User: The target's very first residue is a methionine, and heavy and light chains both close around it in the starting model. The target is a bacterial type II toxin-antitoxin system toxin of the RelE/ParE family, and the binder is an antibody Fv.

Target sequence: MPYEIILAPEAVEDLRGLRADVRQKVREAIETFLKYEPTKVSKSRIKRLRGMSRPQYRLRVDEIRVFYDVTDETVEILAIVPKLEAETWLAQEGEPDEGSSPSGNSERSI

Starting antibody: VH: QVHLVQSGSELKKPGASVKVSCKASGYDFTVFTIKWVRQAPGQGLEWMGWISPLFGDPAYAQGFTGRFVFSLDTSVDTAFLEISSLKTEDTGIYYCATRLLPPREPGRRRRKYKEVWGRGTLVTVSS VL: QSVLTQPPSASGTPGQSVNISCSGSSSISPNWLPYWYQQLPGTAPKLLIYRNDLRQSGVPDRFSGSKSDTSASLAISGLRSEDEADYYCATNDSDTLEWLFGGGTKLTVL

In silico complex, binder last:
């Protein structure tokens, strides 16, 4: 069975706000990388976000970042944002582990 | 309010086909999966699988990879279950369900699930 | 093959507490997360408890869940006549990602 992929209401609006060609690439990447192996960290695609309790992971799709959690059989997509907005989004919406800071100079790690 | 409205009871003969509908309202149909569950008379619950409106991909449980087809019509916010080559053991109530993520409450870290079920469609297969 | 086993029946008196058990076969992961459903006569199932001990919105706190590596328990305190129903445990099989249901327990309130 594949993972069930669910979008939070905010992520639905993010997806709808993309240009059609970018939206299609994001959909294809979500299917390709998150459907069966959403926790398989890779060099350039999937990253575990350290110091964060929410979101747990980031999927890279060209200049787009997809932030998500994995719970049981479900991939919950929390946000789909441009790379240039990703650090700001994490600072505003991210939930760090206790004693961790979501801010920093780790933009490339997003 | 979120509702899943299922089509009415069906009486069929062995070898026929049936198509059960599940019309959604009160939420964005294009986002959340529709799950299908069977309950034979006097029996427990049997998960059949799900279909994603966002990706259009069905996923079937092991026992349901043959004569059972999930489909969607997003123009009318409706999911369908089609059963072909009906057998008498297909008799039962067929439920659709969805699990929703309501807006995050201020100051809350986690969202609470909301799971909504249709009332079920009775399919009776008899000679 | 993974299986969830429930007693076929349980009973209690109004105002008392009752526990409904659910046992996983040896192939159930020790990290499994039980879910609990109530099915009132002639109605669709209703989710009560998800991920072991979380109540769905609108479920009273007199319903609670707990588990061990191989068993789970639904506790109902302050038992009421309207609690007379069938109760099903369920879990997602971590190997197949398929949902499994127990056979159900008919609760009678005497």
């Amino acid at each position: 069975m594949p993972y069930e992929i669910i979008l939070a209401p905010e992520a639905v609006e993010d997806l709808r706000g993309l240009r059609a060609d970018v939206r299609q690439k994001v959909r294809e990447a979500i299917e390709t990388f998150l459907k069966y192996e959403p926790t398989k960290v890779s060099k350039s695609r999937i990253k575990r976000l350290r110091g964060m309790s929410r979101p747990q992971y980031r999927l890279r799709v060209d200049e787009i970042r997809v932030f998500y959690d994995v719970t049981d059989e479900t991939v919950e997509i929390l946000a789909i944002v441009p790379k240039l907005e990703a650090e700001t989004w994490l600072a505003q919406e991210g939930e760090p582990d206790e004693g961790s800071s979501p801010s920093g100079n780790s933009e490339r790690s997003i | 309010q979120v509702h899943l409205v299922q089509s009415g009871s069906e009486l069929k003969k062995p070898g026929a086909s049936v198509k059960v509908s599940c019309k959604a309202s009160g939420y964005d149909f294009t986002v959340f999966t529709i799950k299908w569950v069977r309950q034979a008379p006097g029996q427990g619950l049997e998960w059949m699988g799900w279909i994603s409106p966002l990706f259009g991909d069905p996923a079937y449980a092991q026992g349901f990879t043959g004569r059972f087809v999930f489909s969607l019509d997003t123009s009318v916010d409706t999911a369908f279950l089609e059963i072909s080559s009906l057998k008498t053991e297909d008799t039962g109530i067929y439920y659709c369900a969805t699990r929703l993520l309501p807006p995050r409450e201020p100051g809350r870290r986690r969202r609470k699930y909301k799971e909504v079920w249709g009332r079920g469609t009775l399919v009776t297969v008899s000679s | 093959q993974s299986v969830l086993t429930q007693p076929p029946s349980a009973s209690g008196t109004p105002g008392q507490s009752v526990n409904i058990s659910c046992s996983g076969s040896s192939s159930i992961s020790p990290n499994w997360l039980p879910y609990w459903y109530q099915q009132l006569p002639g109605t669709a199932p209703k989710l009560l408890i998800y991920r072991n001990d979380l109540r769905q919105s609108g479920v009273p706190d007199r319903f609670s869940g707990s588990k061990s590596d191989t068993s789970a328990s639904l506790a109902i305190s302050g038992l009421r006549s309207e609690d007379e129903a069938d109760y099903y445990c369920a879990t997602n099989d971590s190997d197949t990602l398929e949902w499994l249901f127990g056979g159900g327990t008919k609760l009678t309130v005497l």

What else does the antibody touch?

Reply: It covers strand residues such as target Ile6, neighbouring helices and the acidic loop holding target Asp72 and Glu73. Numbering is sequential along each chain, with no antibody scheme. All structures and binding effects here are model predictions, so experiments could show otherwise.

User: With the starting design as the baseline, what does heavy p.Arg109Asp do? This CDR-H3 arginine only grazes target Ser53, Arg54 and Glu95.

Reply: The variant is expected to bind about as well, so the baseline stays. Asp109 has no steady target contact, and the arginine probably offers little to lose.

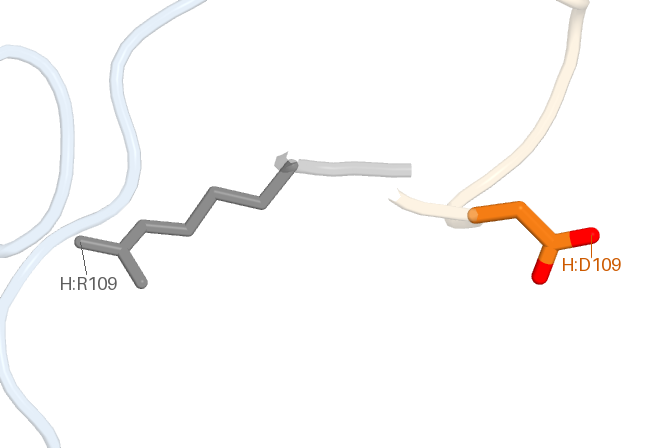
Heavy p.Arg109Asp, with the old side chain gray and the new one orange; target residues, blue in close-ups, are too distant to appear here. Only one of the repeated predictions is pictured each time, with dashes for its possible hydrogen bonds; the text counts only contacts that most of the models share.

User: What about heavy p.Ala59Lys with light p.Thr96Glu and p.Glu98Asp? Heavy Ala59 rests against target Met1 and Pro2, light Thr96 shares a backbone hydrogen bond with Met1, and light Glu98 also touches it.

Reply: This is expected to be a far weaker binder. No reliable pose emerges. The substitutions may disturb the enclosure around target Met1, but none can be blamed individually.

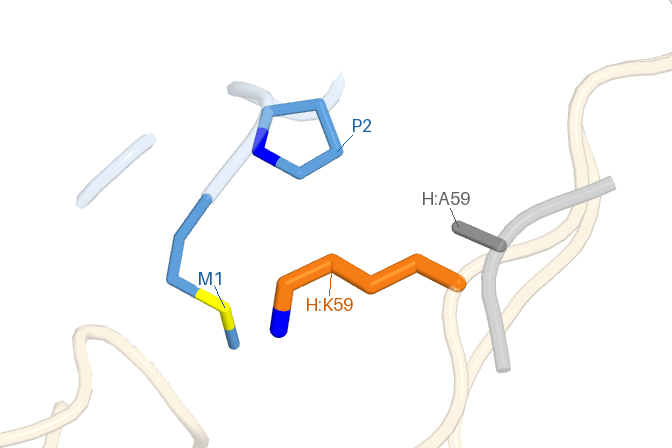
Heavy p.Ala59Lys beside target Met1 and Pro2.

User: And heavy p.Leu101Asn and p.Arg108His with light p.Thr96Pro? In CDR-H3, Leu101 lies against target Ile6 and Glu76, while Arg108 brushes Glu95. Light Thr96 has that bond to target Met1.

Reply: A far weaker binder is expected, again without a trustworthy pose. Asparagine offers less nonpolar surface than leucine, and proline constrains the backbone and lacks an amide hydrogen. Either might matter, though their effects cannot be separated from the histidine's.

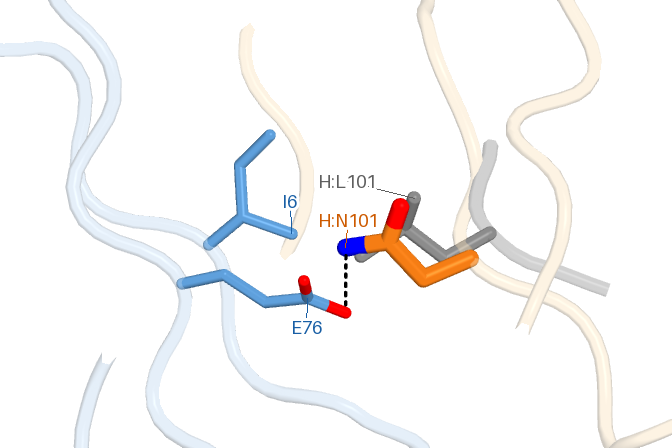
Heavy p.Leu101Asn beside target Ile6 and Glu76.

User: How does heavy p.Pro102Leu fare? This CDR-H3 proline has no consistent target contact.

Reply: It is expected to be a far stronger binder and becomes the baseline. Leu102 only skims target Pro9, but heavy Pro103 now settles against that residue, and heavy Arg109 gains a backbone hydrogen bond with target Arg54. Some contacts elsewhere are lost. Removing a rigid proline may let the loop fit better, since leucine's own contact explains little.

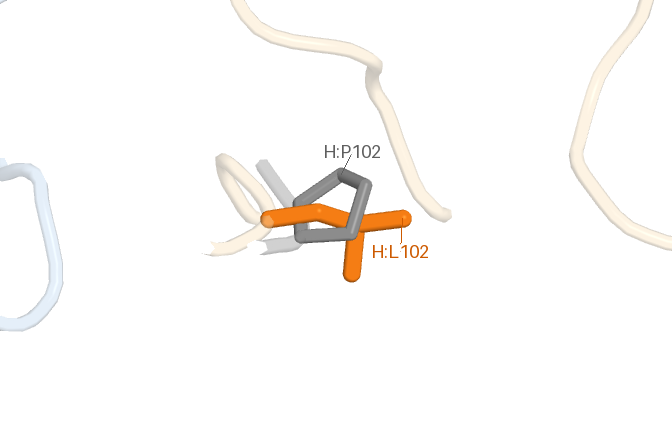
Heavy p.Pro102Leu, with no target residue near enough to draw.

User: What happens with heavy p.Phe55Arg? The CDR-H2 ring sits against target Ile5, Ile30, Glu31 and Lys35.

Reply: The variant is expected to be a weaker binder. Arg55 touches target Glu28 and Glu31 and hydrogen-bonds to Thr32, but leaves both isoleucines. Those polar contacts apparently cannot replace an aromatic ring covering a hydrophobic patch.

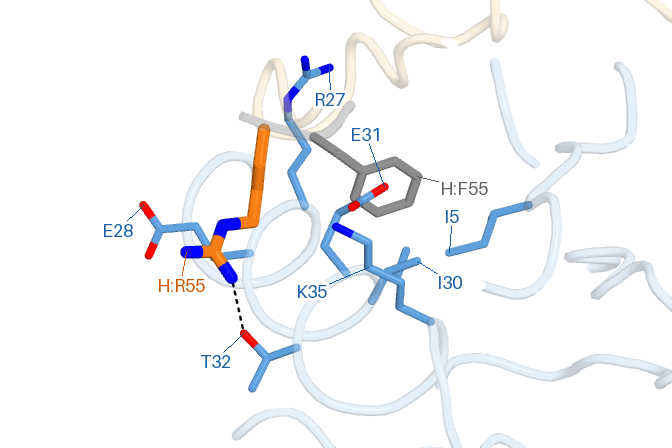
Heavy p.Phe55Arg near target Ile5, Glu28, Ile30, Glu31 and Thr32.

User: Consider heavy p.Ala59Val, p.Arg109Asn and p.Arg110Trp. Ala59 meets target Met1 and Pro2. Arg109 now hydrogen-bonds to target Ser53 and Arg54 and forms a salt bridge with Glu95, while Arg110 grazes Arg54.

Reply: Together they are expected to make a weaker binder. Val59 and Trp110 contact much the same residues as before. Asn109 keeps the backbone bond to target Arg54 but loses the Ser53 bond and the salt bridge, and light Thr96 loses its bond to target Met1. These losses could contribute, though no substitution is isolated.

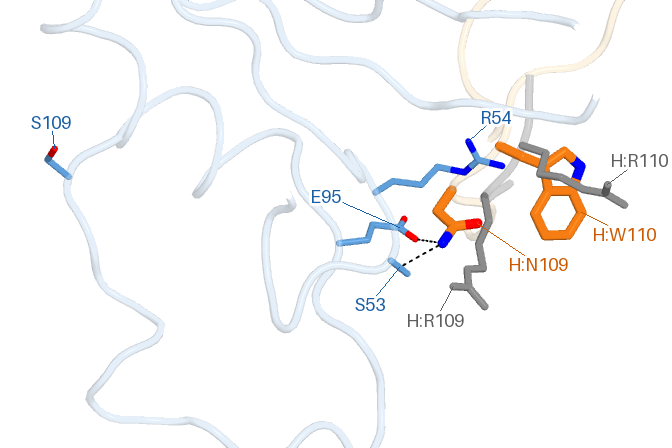
Heavy p.Arg109Asn and p.Arg110Trp near target Ser53, Arg54 and Glu95.

User: What about heavy p.Arg111Tyr? This CDR-H3 arginine pairs with target Glu10 but sits near the like-charged Arg54.

Reply: Predicted binding is about the same, and the baseline stays. Tyr111 lies against target Ala8, Pro9, Glu10 and Leu78 and hydrogen-bonds to Glu10. Added packing and relief from repulsion may roughly offset the lost salt bridge.

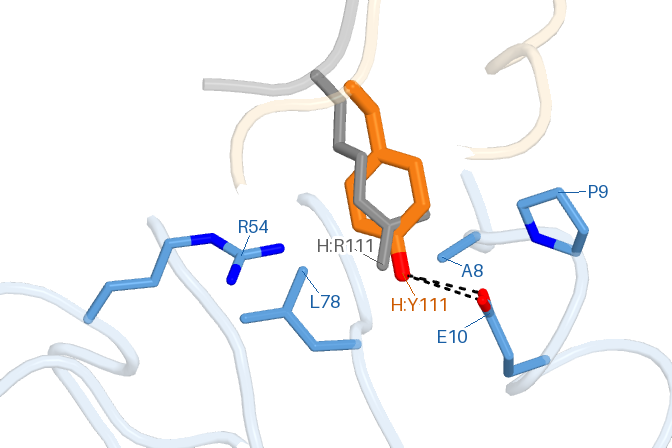
Heavy p.Arg111Tyr among target Ala8, Pro9, Glu10, Arg54 and Leu78.

User: And light p.Leu33Lys, in CDR-L1, where leucine makes only glancing contact with target Asp72?

Reply: A stronger binder is expected, and this becomes the baseline. Lys33 forms a salt bridge with target Asp72, although heavy Arg109 loses its hydrogen bonds to the target. A polar partner probably suits the carboxylate better than leucine does.

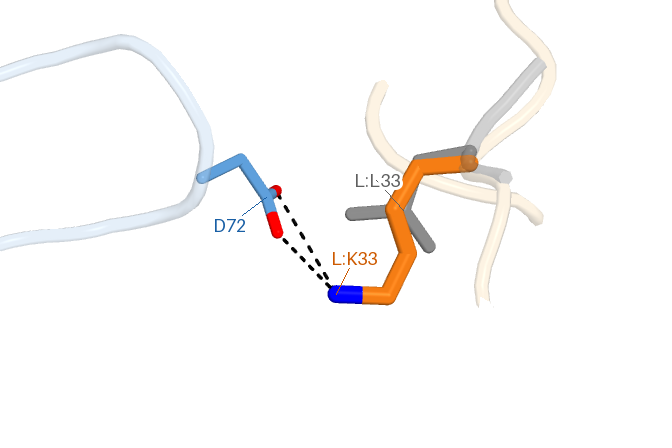
Light p.Leu33Lys beside target Asp72.

User: How about heavy p.Leu101Tyr? The leucine now nestles against target Ile6, Ala8 and Glu76.

Reply: That is expected to give a weaker binder. Of those contacts, Tyr101 retains only Ile6, and heavy Arg99 loses its own contact there. With the earlier asparagine variant, this suggests a preference for a medium-sized aliphatic side chain, though only tyrosine is tested alone.

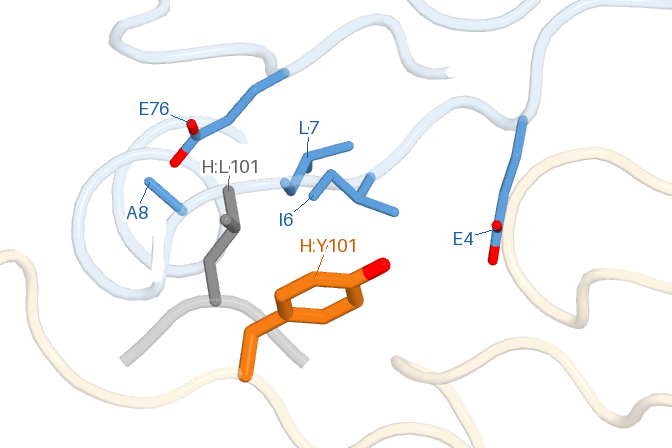
Heavy p.Leu101Tyr near target Ile6, Ala8 and Glu76.

User: What does light p.Pro30Gly do? This CDR-L1 proline has no lasting contact with the target.

Reply: The variant is expected to be an equivalent binder. Gly30 also stays clear of the target, so extra flexibility here seems to offer nothing.

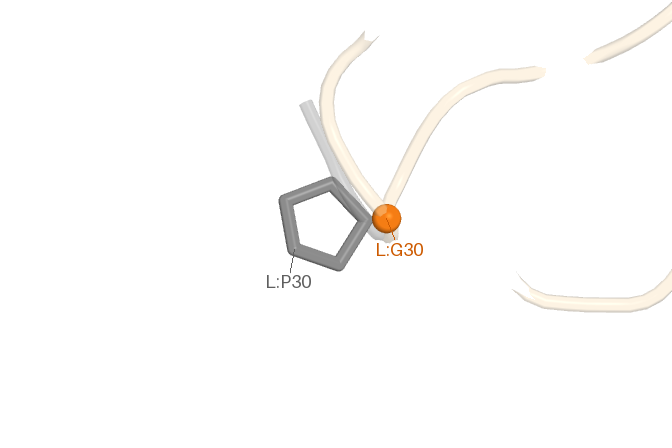
Light p.Pro30Gly, with no target residue close enough to show.

User: And heavy p.Arg110Gly? In this baseline, the arginine has no steady partner on the target.

Reply: Little change in binding is predicted. Gly110 just brushes target Arg54, and the long side chain appears dispensable.

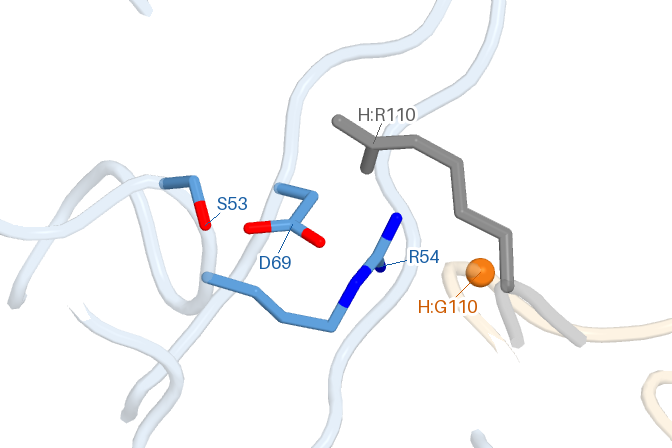
Heavy p.Arg110Gly near target Ser53, Arg54 and Asp69.

User: What about heavy p.Tyr113Leu? This CDR-H3 tyrosine leans on target Glu76 and hydrogen-bonds to it.

Reply: It is expected to be neither a stronger nor a weaker binder. Leu113 loses Glu76 and scarcely reaches target Ile6. The hydrogen bond may be worth little, since water can also satisfy a glutamate.

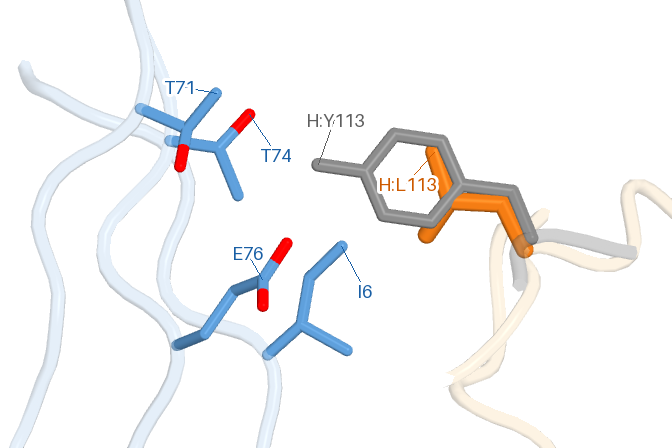
Heavy p.Tyr113Leu near target Ile6, Thr71, Thr74 and Glu76.

User: Take heavy p.Phe32Leu, p.Arg109Lys and p.Arg111Tyr together. Phe32, in CDR-H1, and Arg109 currently lack steady contacts. Arg111 touches target Ala8, pairs with Glu10 and lies near Arg54.

Reply: The combination is expected to be a stronger binder and becomes the baseline. Leu32 makes no steady contact. Lys109 forms a backbone hydrogen bond with target Arg54 and touches Glu93, while Tyr111 covers target Ala8, Pro9 and Leu78 and hydrogen-bonds to Glu10. CDR-H3 may sit better overall, but tyrosine alone is neutral on an earlier baseline, and no single substitution earns the credit.

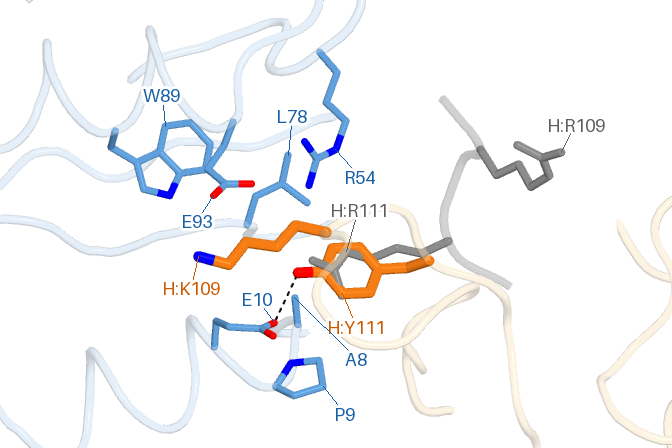
Heavy p.Arg111Tyr and p.Arg109Lys near target Ala8, Pro9, Glu10, Arg54, Leu78 and Glu93.

User: What follows from heavy p.Tyr111Thr, given the ring's contacts with target Ala8, Pro9, Glu10 and Leu78?

Reply: A comparable binder is expected, so tyrosine stays. Thr111 instead touches and hydrogen-bonds to target Glu76. This position seems to accept different side chains that can each find an acidic partner.

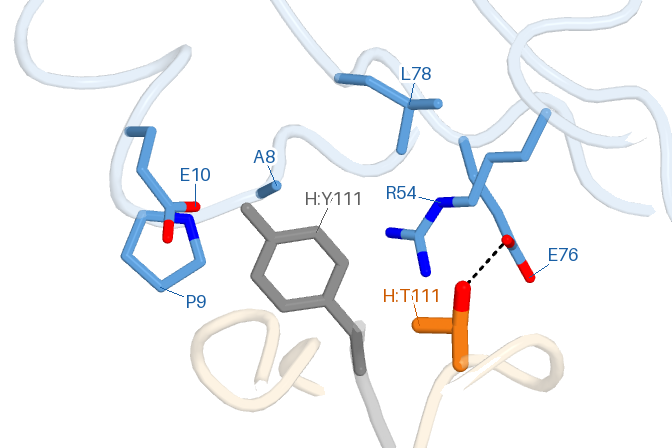
Heavy p.Tyr111Thr near target Ala8, Pro9, Glu10, Glu76 and Leu78.

User: And heavy p.Arg110Asn, where the arginine now grazes target Arg54?

Reply: Predicted binding hardly moves, and the baseline stays. Asn110 has no steady contact, which, like the glycine result, suggests this side chain contributes little.

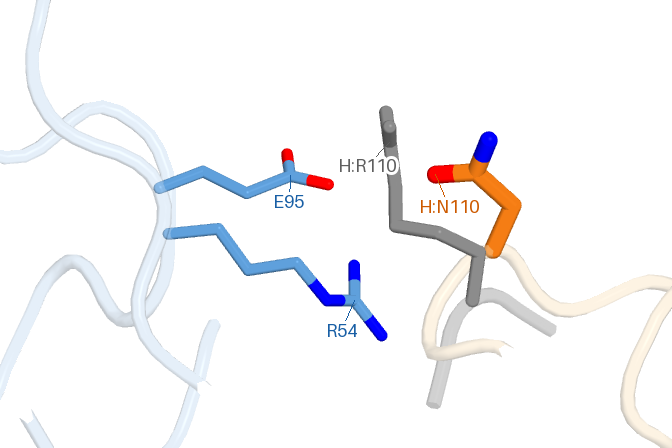
Heavy p.Arg110Asn near target Arg54 and Glu95.

User: How does light p.Lys33Ser compare? The lysine rests against target Asp72 and forms a salt bridge with it.

Reply: It is expected to be a similar binder, so lysine stays. Ser33 hydrogen-bonds to target Asp72. The advantage over leucine therefore probably comes from offering a hydrogen-bond donor, with positive charge optional.

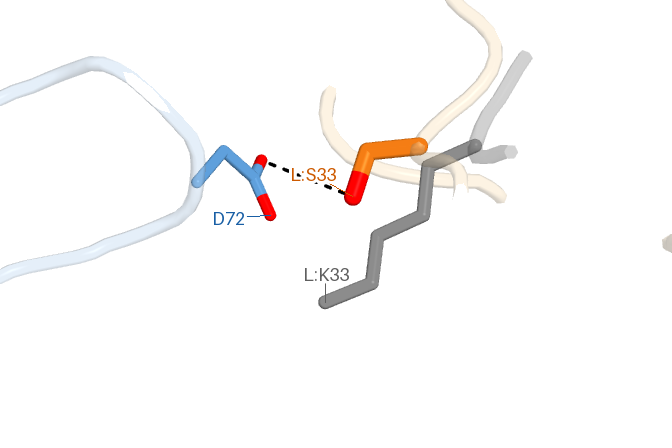
Light p.Lys33Ser beside target Asp72.

User: Which design comes out best overall?

Reply: The one carrying heavy p.Phe32Leu, p.Pro102Leu, p.Arg109Lys and p.Arg111Tyr with light p.Leu33Lys. It is expected to be a far stronger binder than the starting antibody, and its interface is confidently modelled.

Final antibody: VH: QVHLVQSGSELKKPGASVKVSCKASGYDFTVLTIKWVRQAPGQGLEWMGWISPLFGDPAYAQGFTGRFVFSLDTSVDTAFLEISSLKTEDTGIYYCATRLLLPREPGRKRYKYKEVWGRGTLVTVSS VL: QSVLTQPPSASGTPGQSVNISCSGSSSISPNWKPYWYQQLPGTAPKLLIYRNDLRQSGVPDRFSGSKSDTSASLAISGLRSEDEADYYCATNDSDTLEWLFGGGTKLTVL

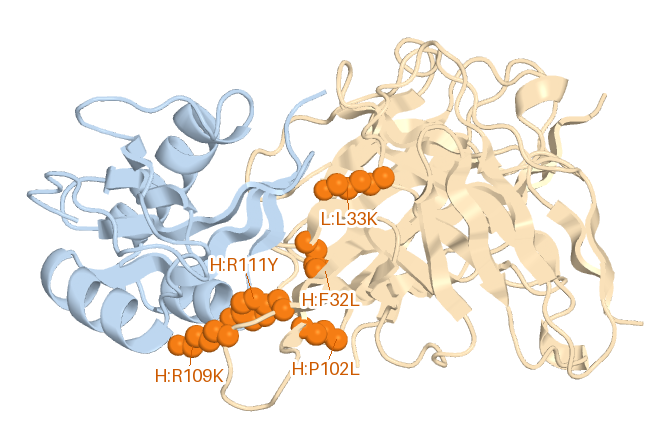
The final complex, with the target pale blue, the antibody pale orange and side chains that differ from the start as orange spheres.

User: What does this target want from a binder?

Reply: The predictions favor nonpolar cover for its hydrophobic patches: aromatic heavy Phe55 over target Ile5 and Ile30, and aliphatic heavy Leu101 against target Ile6 and Ala8. They favor leucine over proline at heavy 102, probably for loop shape, and a hydrogen-bond donor at light 33 facing target Asp72. Heavy positions 110, 111 and 113 and light 30 look more tolerant.

The best model also keeps salt bridges from heavy Asp28, Lys35 and Arg99 to target Arg16, Glu4 and Glu73, respectively, though no variant tests them. Target Met1 stays enclosed by heavy Trp47, Trp50 and Ala59 and light residues 96 to 98. The predictions argue against arginine at heavy 55, tyrosine at heavy 101 and, from combined substitutions only, remodelling the enclosure around that methionine.